# Fitting a minibinder to a phage DUF968 protein

A protein surface that mixes exposed hydrocarbon with charged groups poses a chemical problem: a partner must cover the nonpolar side chains without stranding charges away from water. The target here, a DUF968 domain-containing protein from an uncultured Caudovirales phage, presented such a surface to a 94-residue minibinder. All structures and binding effects described here came from computation rather than experiment.

Target sequence: MKLFPANMSYAQALRSGHLGKIEDRRYLDWVKTLPCCSCHAPADDPHHMWSRGYNGHGSRSPDYFAIPLCRACHDGLHRDVNAWESLHGPQIEHVALTLLRAICEEKLVTARRGG

Starting binder: SEEAREKAERFKLVLKYAFAPSPEERKKYYEKLEKYPEEELALYLALGLGIAKAGSKEEAKKLVRKFFKIMGVSAEEIEEYEDELIEEVKKAPQ

Computed backbone of the complex, before any changes:
């Protein structure tokens, strides 16, 4: 089973719109089941990583860059992202942990056949 | 292949970034990595964590193949680098 269309890298899939055009509600619902990545309390609404310009041209990050945060930590990150990252590490590292778990648990959908 | 070698070197650079012992060294490695797609860097970080948590060398090799396939490198192309990449993770301080 392929994670993306054949012969397309993860980065190419995102830039061509396969990942970014596809809202993946099932993935987000799964992220909600994970403990908060900073305090381990039950997660609330997923937080889409704020890119340091790599989502650039006004695009927000895809659903696959969402990380689990409880309400308090979610609000804290929104108030002061630099303080949050100083205390808990860069957002990209938490995205990496979530992606690792998703890949190991087969939560990332491969190339779709009709939908 | 040339692509496999290049991506293997990027993985090792990401590990140096992730395990840099000081903010100054972390900044230097980040500056070398910022030209690469953030999405690719996320996969390298995820793979490094997976190898570190793997319960066996065989489990780690399966992760290497899975992640590099996502990045467009076949299992055959990455085979000669598998042991090197796994050893690099094991050498990193945690």
């Amino acid at each position: 089973m392929k994670l993306f269309p054949a012969n397309m890298s993860y980065a190419q899939a995102l830039r061509s719109g396969h990942l970014g055009k596809i809202e993946d509600r099932r993935y987000l619902d799964w992220v909600k089941t994970l403990p908060c990545c900073s305090c381990h309390a039950p997660a609330d609404d997923p937080h889409h990583m704020w890119s340091r310009g790599y989502n650039g041209h006004g695009s927000r990050s895809p659903d696959y860059f969402a990380i689990p945060l409880c309400r308090a930590c979610h609000d804290g990150l929104h108030r002061d992202v630099n303080a949050w990252e100083s205390l808990h590490g860069p957002q990209i590292e938490h995205v990496a942990l979530t992606l690792l778990r998703a890949i190991c648990e087969e939560k990332l959908v491969t190339a779709r056949r009709g939908g | 292949s040339e692509e496999a070698r290049e991506k293997a070197e990027r993985f090792k650079l990401v590990l140096k970034y992730a395990f840099a012992p000081s903010p100054e060294e972390r900044k230097k490695y980040y500056e070398k990595l910022e030209k690469y797609p953030e999405e690719e860097l996320a996969l390298y970080l995820a793979l490094g964590l997976g190898i570190a948590k793997a319960g066996s060398k065989e489990e780690a090799k399966k992760l290497v193949r899975k992640f590099f396939k996502i990045m467009g490198v076949s299992a055959e192309e990455i085979e000669e680098y598998e042991d090197e990449l796994i050893e690099e993770v094991k050498k990193a301080p945690q």

The binder's third and fourth helices lay against a target helix bearing I92, A96, L97, L100 and I103, and reached the target's Y10, L14 and F65, with arginines nearby. Each trial made one swap in the template, the best binder so far, which at first was the starting design.

## Trial 1: A46H

A46H lowered predicted affinity. The binder's A46, in helix 3, had rested against target A96 and L100, whereas the histidine variant had no reliable placement. A polar ring was probably too bulky for this nonpolar spot, and the template kept alanine.

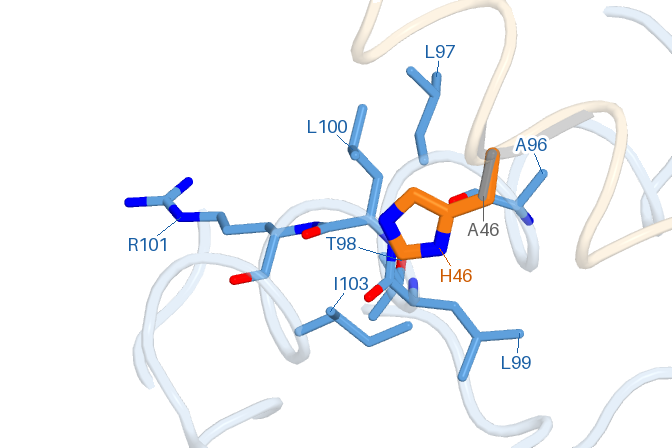
A46H overlaid on the earlier pose near target A96 and L100, with the old side chain gray, the new one orange and target residues blue. Dashes in these pictures mark polar contacts in a single prediction; the description keeps to bonds found in a majority of the models.

## Trial 2: A46E

Predicted affinity was also lower with A46E, which was discarded. Again no dependable pose emerged. Glutamate would put extra length and a charge where a methyl group had met target A96 and L100, plausibly adding the cost of shedding water to that of crowding.

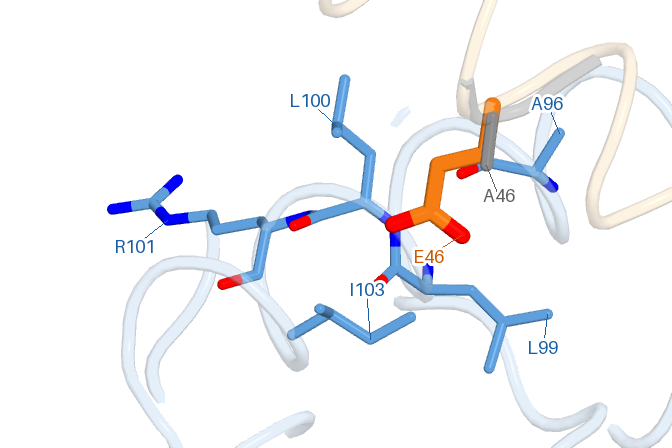
A46E overlaid on the earlier pose beside target A96, L99 and L100.

## Trial 3: P37Q

P37Q left predicted affinity about the same. Neither proline nor glutamine at this binder loop position held a steady contact with the target. The pose shifted without evident benefit, and the template stood.

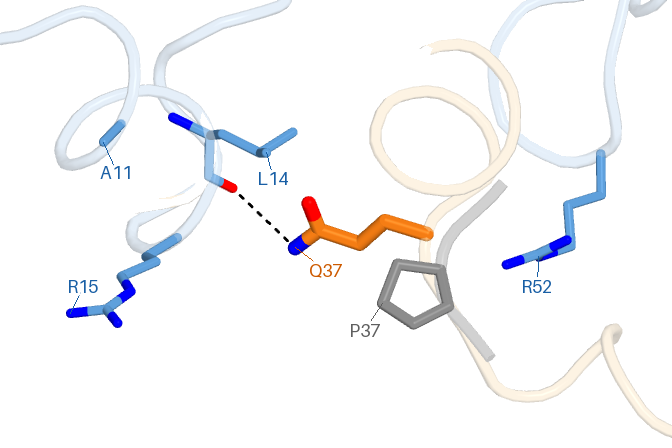
P37Q with target A11, L14, R15 and R52.

## Trial 4: K66A

With K66A, predicted affinity fell. The binder's K66, in helix 4, had leaned on target I103, and without it the complex could not be modelled with confidence. Lysine carries four methylene groups before its charge, so alanine probably removed useful nonpolar cover. Lysine stayed.

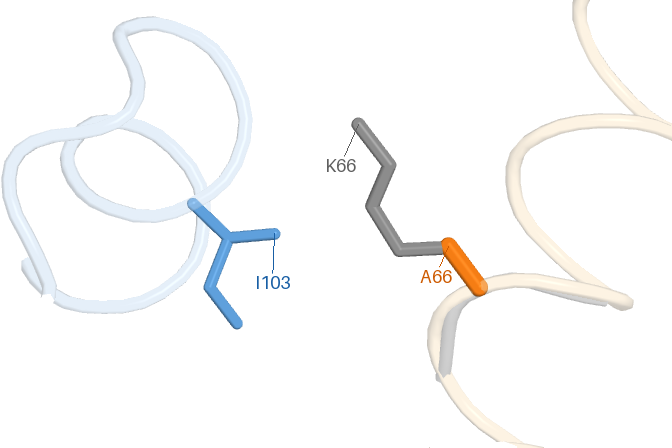
K66A overlaid on the earlier pose next to target I103.

## Trial 5: G50N

G50N gave lower predicted affinity and was dropped. Glycine in binder helix 3 had only grazed target L100, and the asparagine variant found no convincing pose. Having no side chain may have let the helix approach closely, leaving little room for a polar amide.

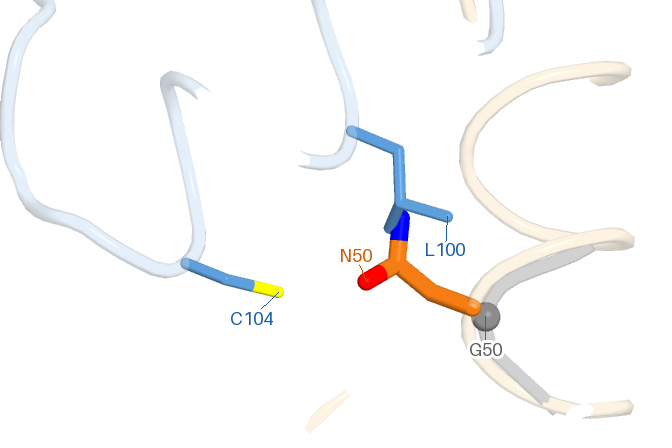
G50N overlaid on the earlier pose near target L100 and C104.

## Trial 6: Y30Q

Y30Q made no appreciable difference to predicted affinity and was not adopted. Tyrosine and glutamine in binder helix 2 both just brushed target R52, suggesting that little depended on the ring. Elsewhere, the binder's K7 came close to the like-charged target R15.

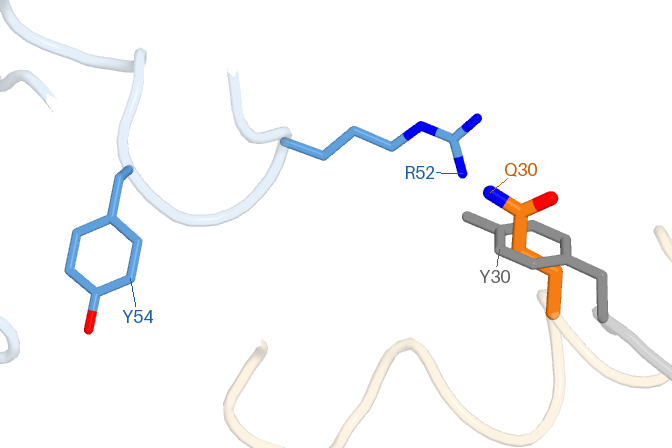
Y30Q beside target R52 and Y54.

## Trial 7: K7A

K7A raised predicted affinity and entered the template. Neither residue at this position in binder helix 1 touched the target steadily, so contacts did not explain the gain. Less repulsion from target R15 was one possibility, and alanine's strong preference for helices was another.

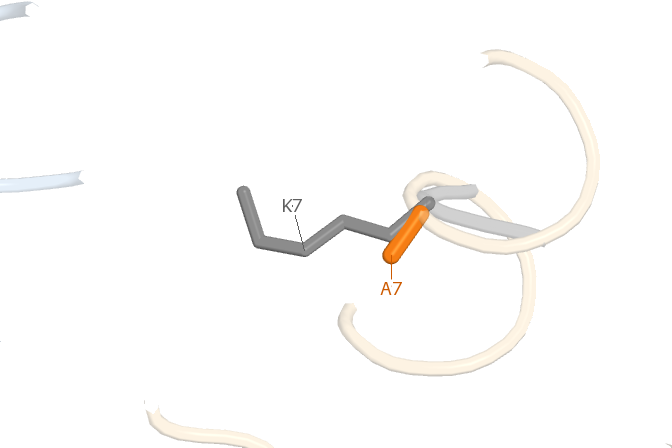
K7A with the old binder overlaid on the new pose and no target residue near enough to draw.

## Trial 8: L49Y

Predicted affinity was much higher with L49Y. Leucine in binder helix 3 had met target L97, while tyrosine lay against both A96 and L97, and the binder's L41 gained contact with target I92. The broad ring probably covered more of the target helix. The template now carried K7A+L49Y.

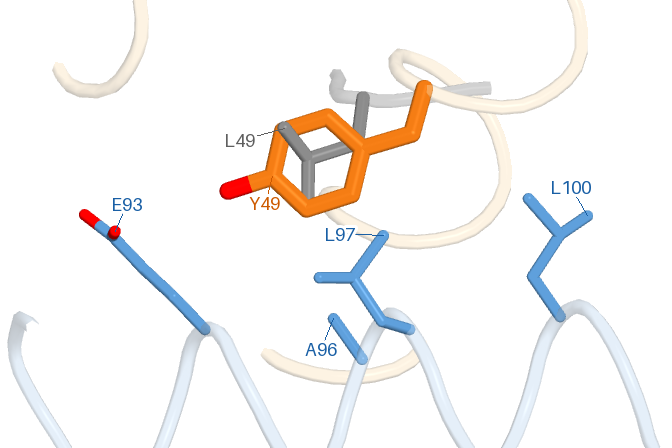
L49Y against target E93, A96, L97 and L100.

## Trial 9: P37I

P37I reduced predicted affinity, so proline remained. Isoleucine, like proline, made no lasting target contact from this loop. The binder's R10 moved near target R15, a potentially repulsive pairing, though the cause was unclear. Losing proline alone seemed an insufficient explanation, since glutamine had been tolerated.

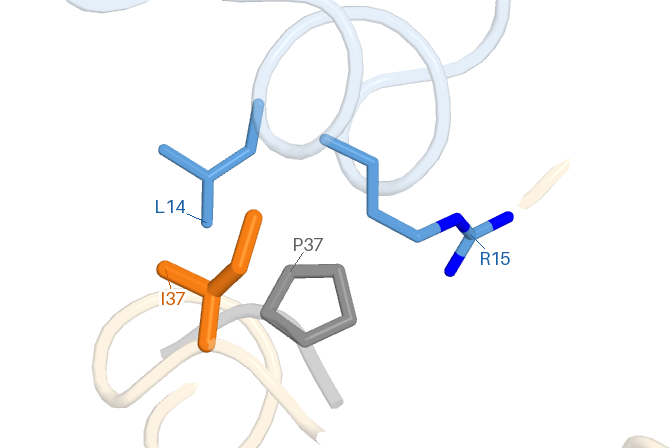
P37I near target L14 and R15, with the old binder overlaid on the new pose.

## Trial 10: F67Y

F67Y sharply lowered predicted affinity. Phenylalanine in binder helix 4 had covered target L100 and I103, but tyrosine kept only I103. A new contact between binder E39 and target P62 did not compensate. The added hydroxyl probably lacked room or a hydrogen-bond partner among these hydrocarbons, and the template retained F67.

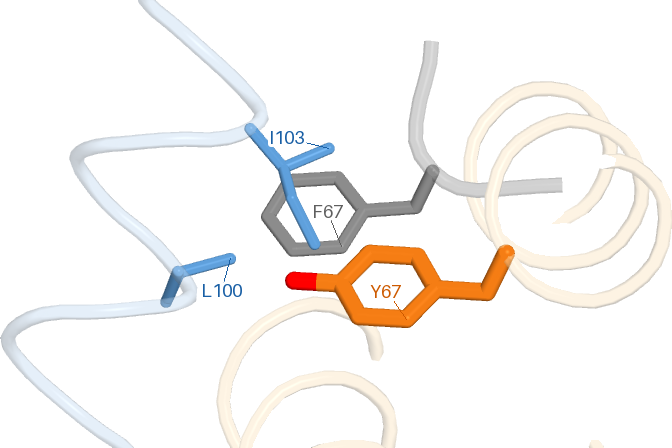
F67Y beside target L100 and I103.

## Trial 11: L43F

L43F brought higher predicted affinity. By this stage, leucine in binder helix 3 only skimmed target L99 and I103. Phenylalanine nestled against target Y10, L14 and I103, and binder I70 gained target A11. The ring apparently filled space between target helices that leucine had left open. The template became K7A+L49Y+L43F.

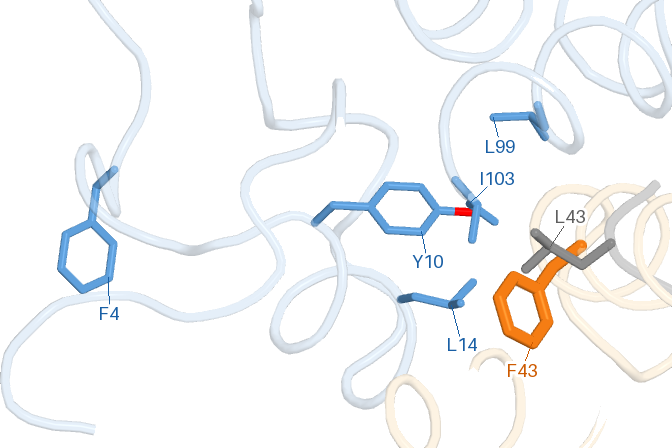
L43F among target F4, Y10, L14, L99 and I103.

## Trial 12: A42L

A42L lowered predicted affinity and was set aside. Alanine in binder helix 3 had touched target I92, and leucine added F65 and V95. Binder E3 also formed a salt bridge with target R15, and binder P37 met R15 and S16. However, binder L41 lost target I92 and binder I70 lost target A11, suggesting that the extra bulk disturbed the fit elsewhere.

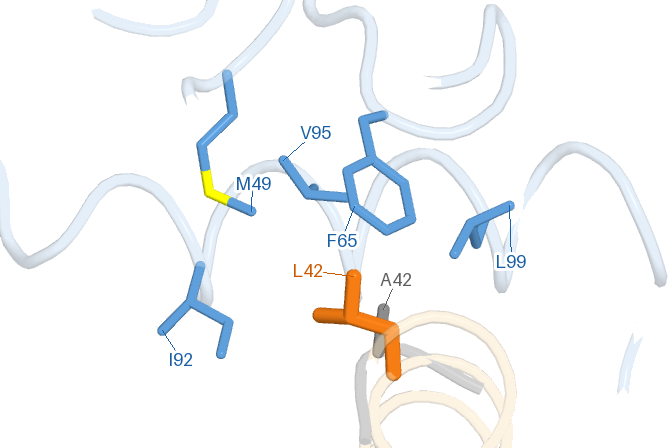
A42L with target M49, F65, I92, V95 and L99.

## Trial 13: F43M

Predicted affinity dropped with F43M. Methionine kept target I103 but gave up Y10 and L14, and binder I70 lost target A11. Binder E38 and E39 picked up target S51 and L14, respectively, without making up the difference. Like leucine, a flexible methionine seemed a poorer filler than the flat ring, so F43 stayed.

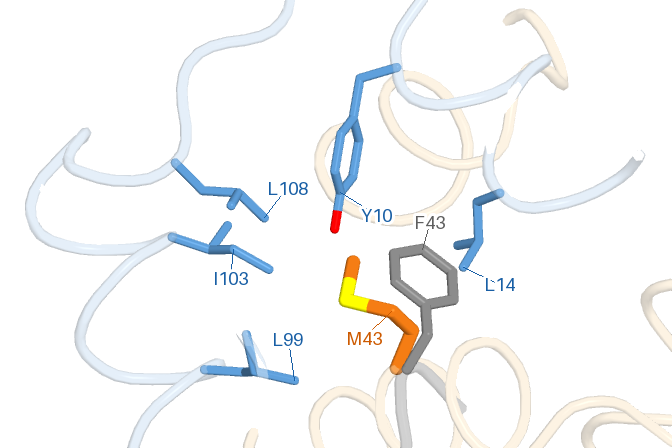
F43M among target Y10, L14, L99 and I103.

## Trial 14: Y49I

Y49I left predicted affinity far lower and was rejected. The template's tyrosine spanned target E93, A96 and L97, whereas isoleucine met L97 and L100. Binder P37 gained target G17, but binder L41 and F43 lost target I92 and Y10, respectively. The shorter, branched side chain apparently could not support the same seating.

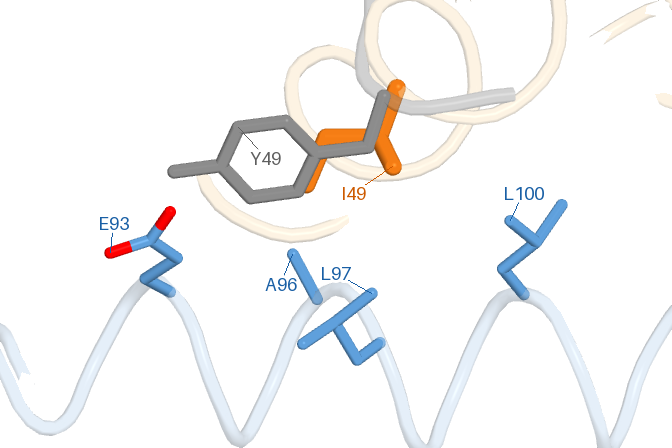
Y49I against target E93, A96, L97 and L100.

## Trial 15: Y49L

Restoring leucine with Y49L also cut predicted affinity steeply. It held target A96 and L97 but lost E93, while binder E38 gained target S51. Touching A96 was therefore not enough, and tyrosine's advantage more likely lay in its breadth and reach along the helix. The template kept Y49.

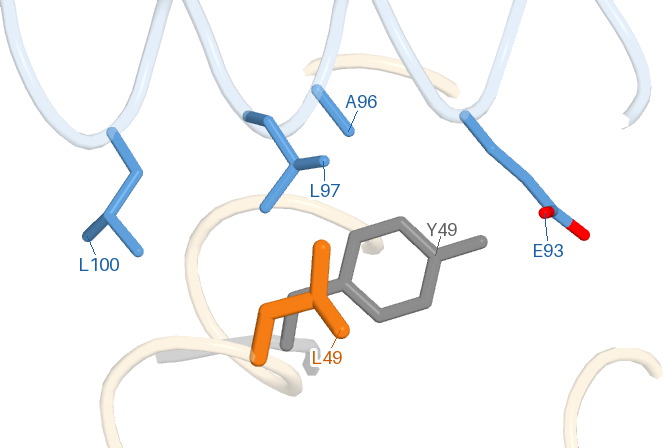
Y49L beside target E93, A96, L97 and L100.

## Trial 16: K69D

Under K69D, predicted affinity was lower. Lysine in binder helix 4 had scarcely reached target R15, while aspartate formed a salt bridge with target R112. Binder E3, E38 and E39 gained target R15, S51 and L14, respectively, but binder I70 lost target A11. These contacts did not clearly explain the decline, although exposed salt bridges often add little because water competes for both charges. The swap was not kept.

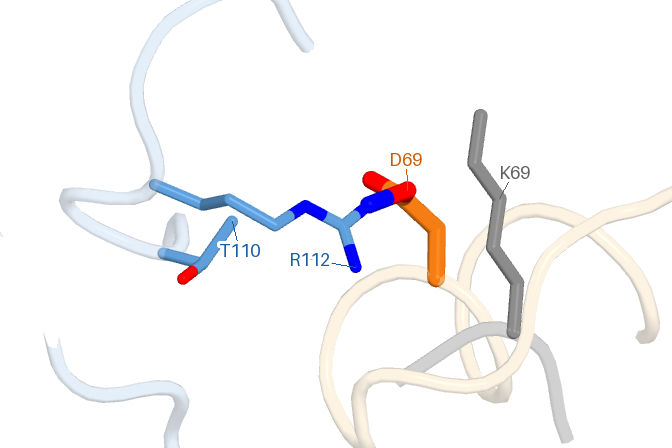
K69D near target T110 and R112.

## Trial 17: A46V

A46V made predicted affinity much lower. Valine met target L99 and L100 in place of A96 and L100, and the pose shifted. Binder K66 gained a hydrogen bond to the backbone of target C104, but binder E38, L41 and F43 lost target F65, I92 and Y10, respectively. Valine is nonpolar, so size was the likeliest problem it shared with histidine and glutamate. Alanine remained.

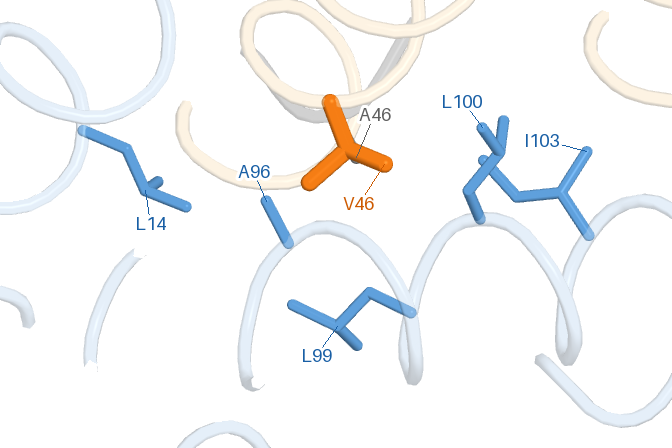
A46V near target A96, L99 and L100, with the old binder overlaid on the new pose.

## The resulting binder

The best design carried K7A+L43F+L49Y. Its predicted affinity was much higher than that of the starting binder, and its interface was modelled with confidence.

Final binder: SEEAREAAERFKLVLKYAFAPSPEERKKYYEKLEKYPEEELAFYLALGYGIAKAGSKEEAKKLVRKFFKIMGVSAEEIEEYEDELIEEVKKAPQ

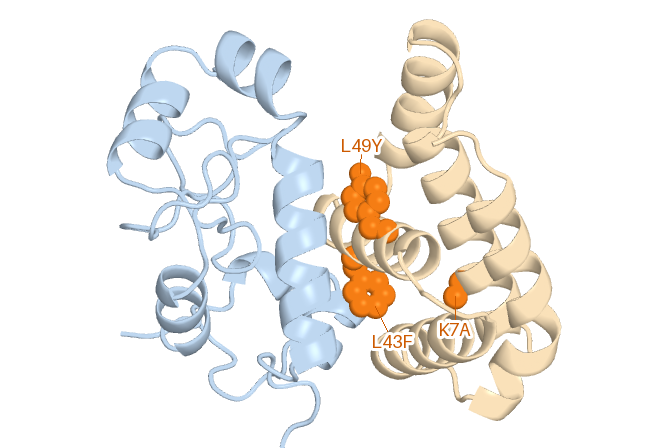
The final complex, with the target pale blue, the binder pale orange and the side chains changed from the start as orange spheres.

## What this target wants from a binder

The predictions favored large aromatic side chains where there was room and small residues where the helices came close. On the binder, that meant phenylalanine at 43 against target Y10, L14 and I103, tyrosine at 49 along target E93, A96 and L97, and phenylalanine at 67 over target L100 and I103. Alanine was preferred at binder positions 42 and 46, facing target I92 and the A96 and L100 pair, as was glycine at 50.

At the rim, the predictions favored keeping the binder's long K66, which in the final model covered target I103 and formed a salt bridge with E106. Binder E38 hydrogen-bonded to target S51 and the R52 backbone, while L41, L45, I70 and M71 added nonpolar contacts, though none of these five was varied. Away from the contacts, alanine was preferred to lysine at binder position 7.

The changes to avoid, by these predictions, were added bulk at binder positions 42, 46 and 50, a hydroxyl at 67, aliphatic replacements at 43 and 49, isoleucine at 37 and aspartate at 69. New contacts or salt bridges did not raise predicted affinity when they came with a loss of existing nonpolar packing.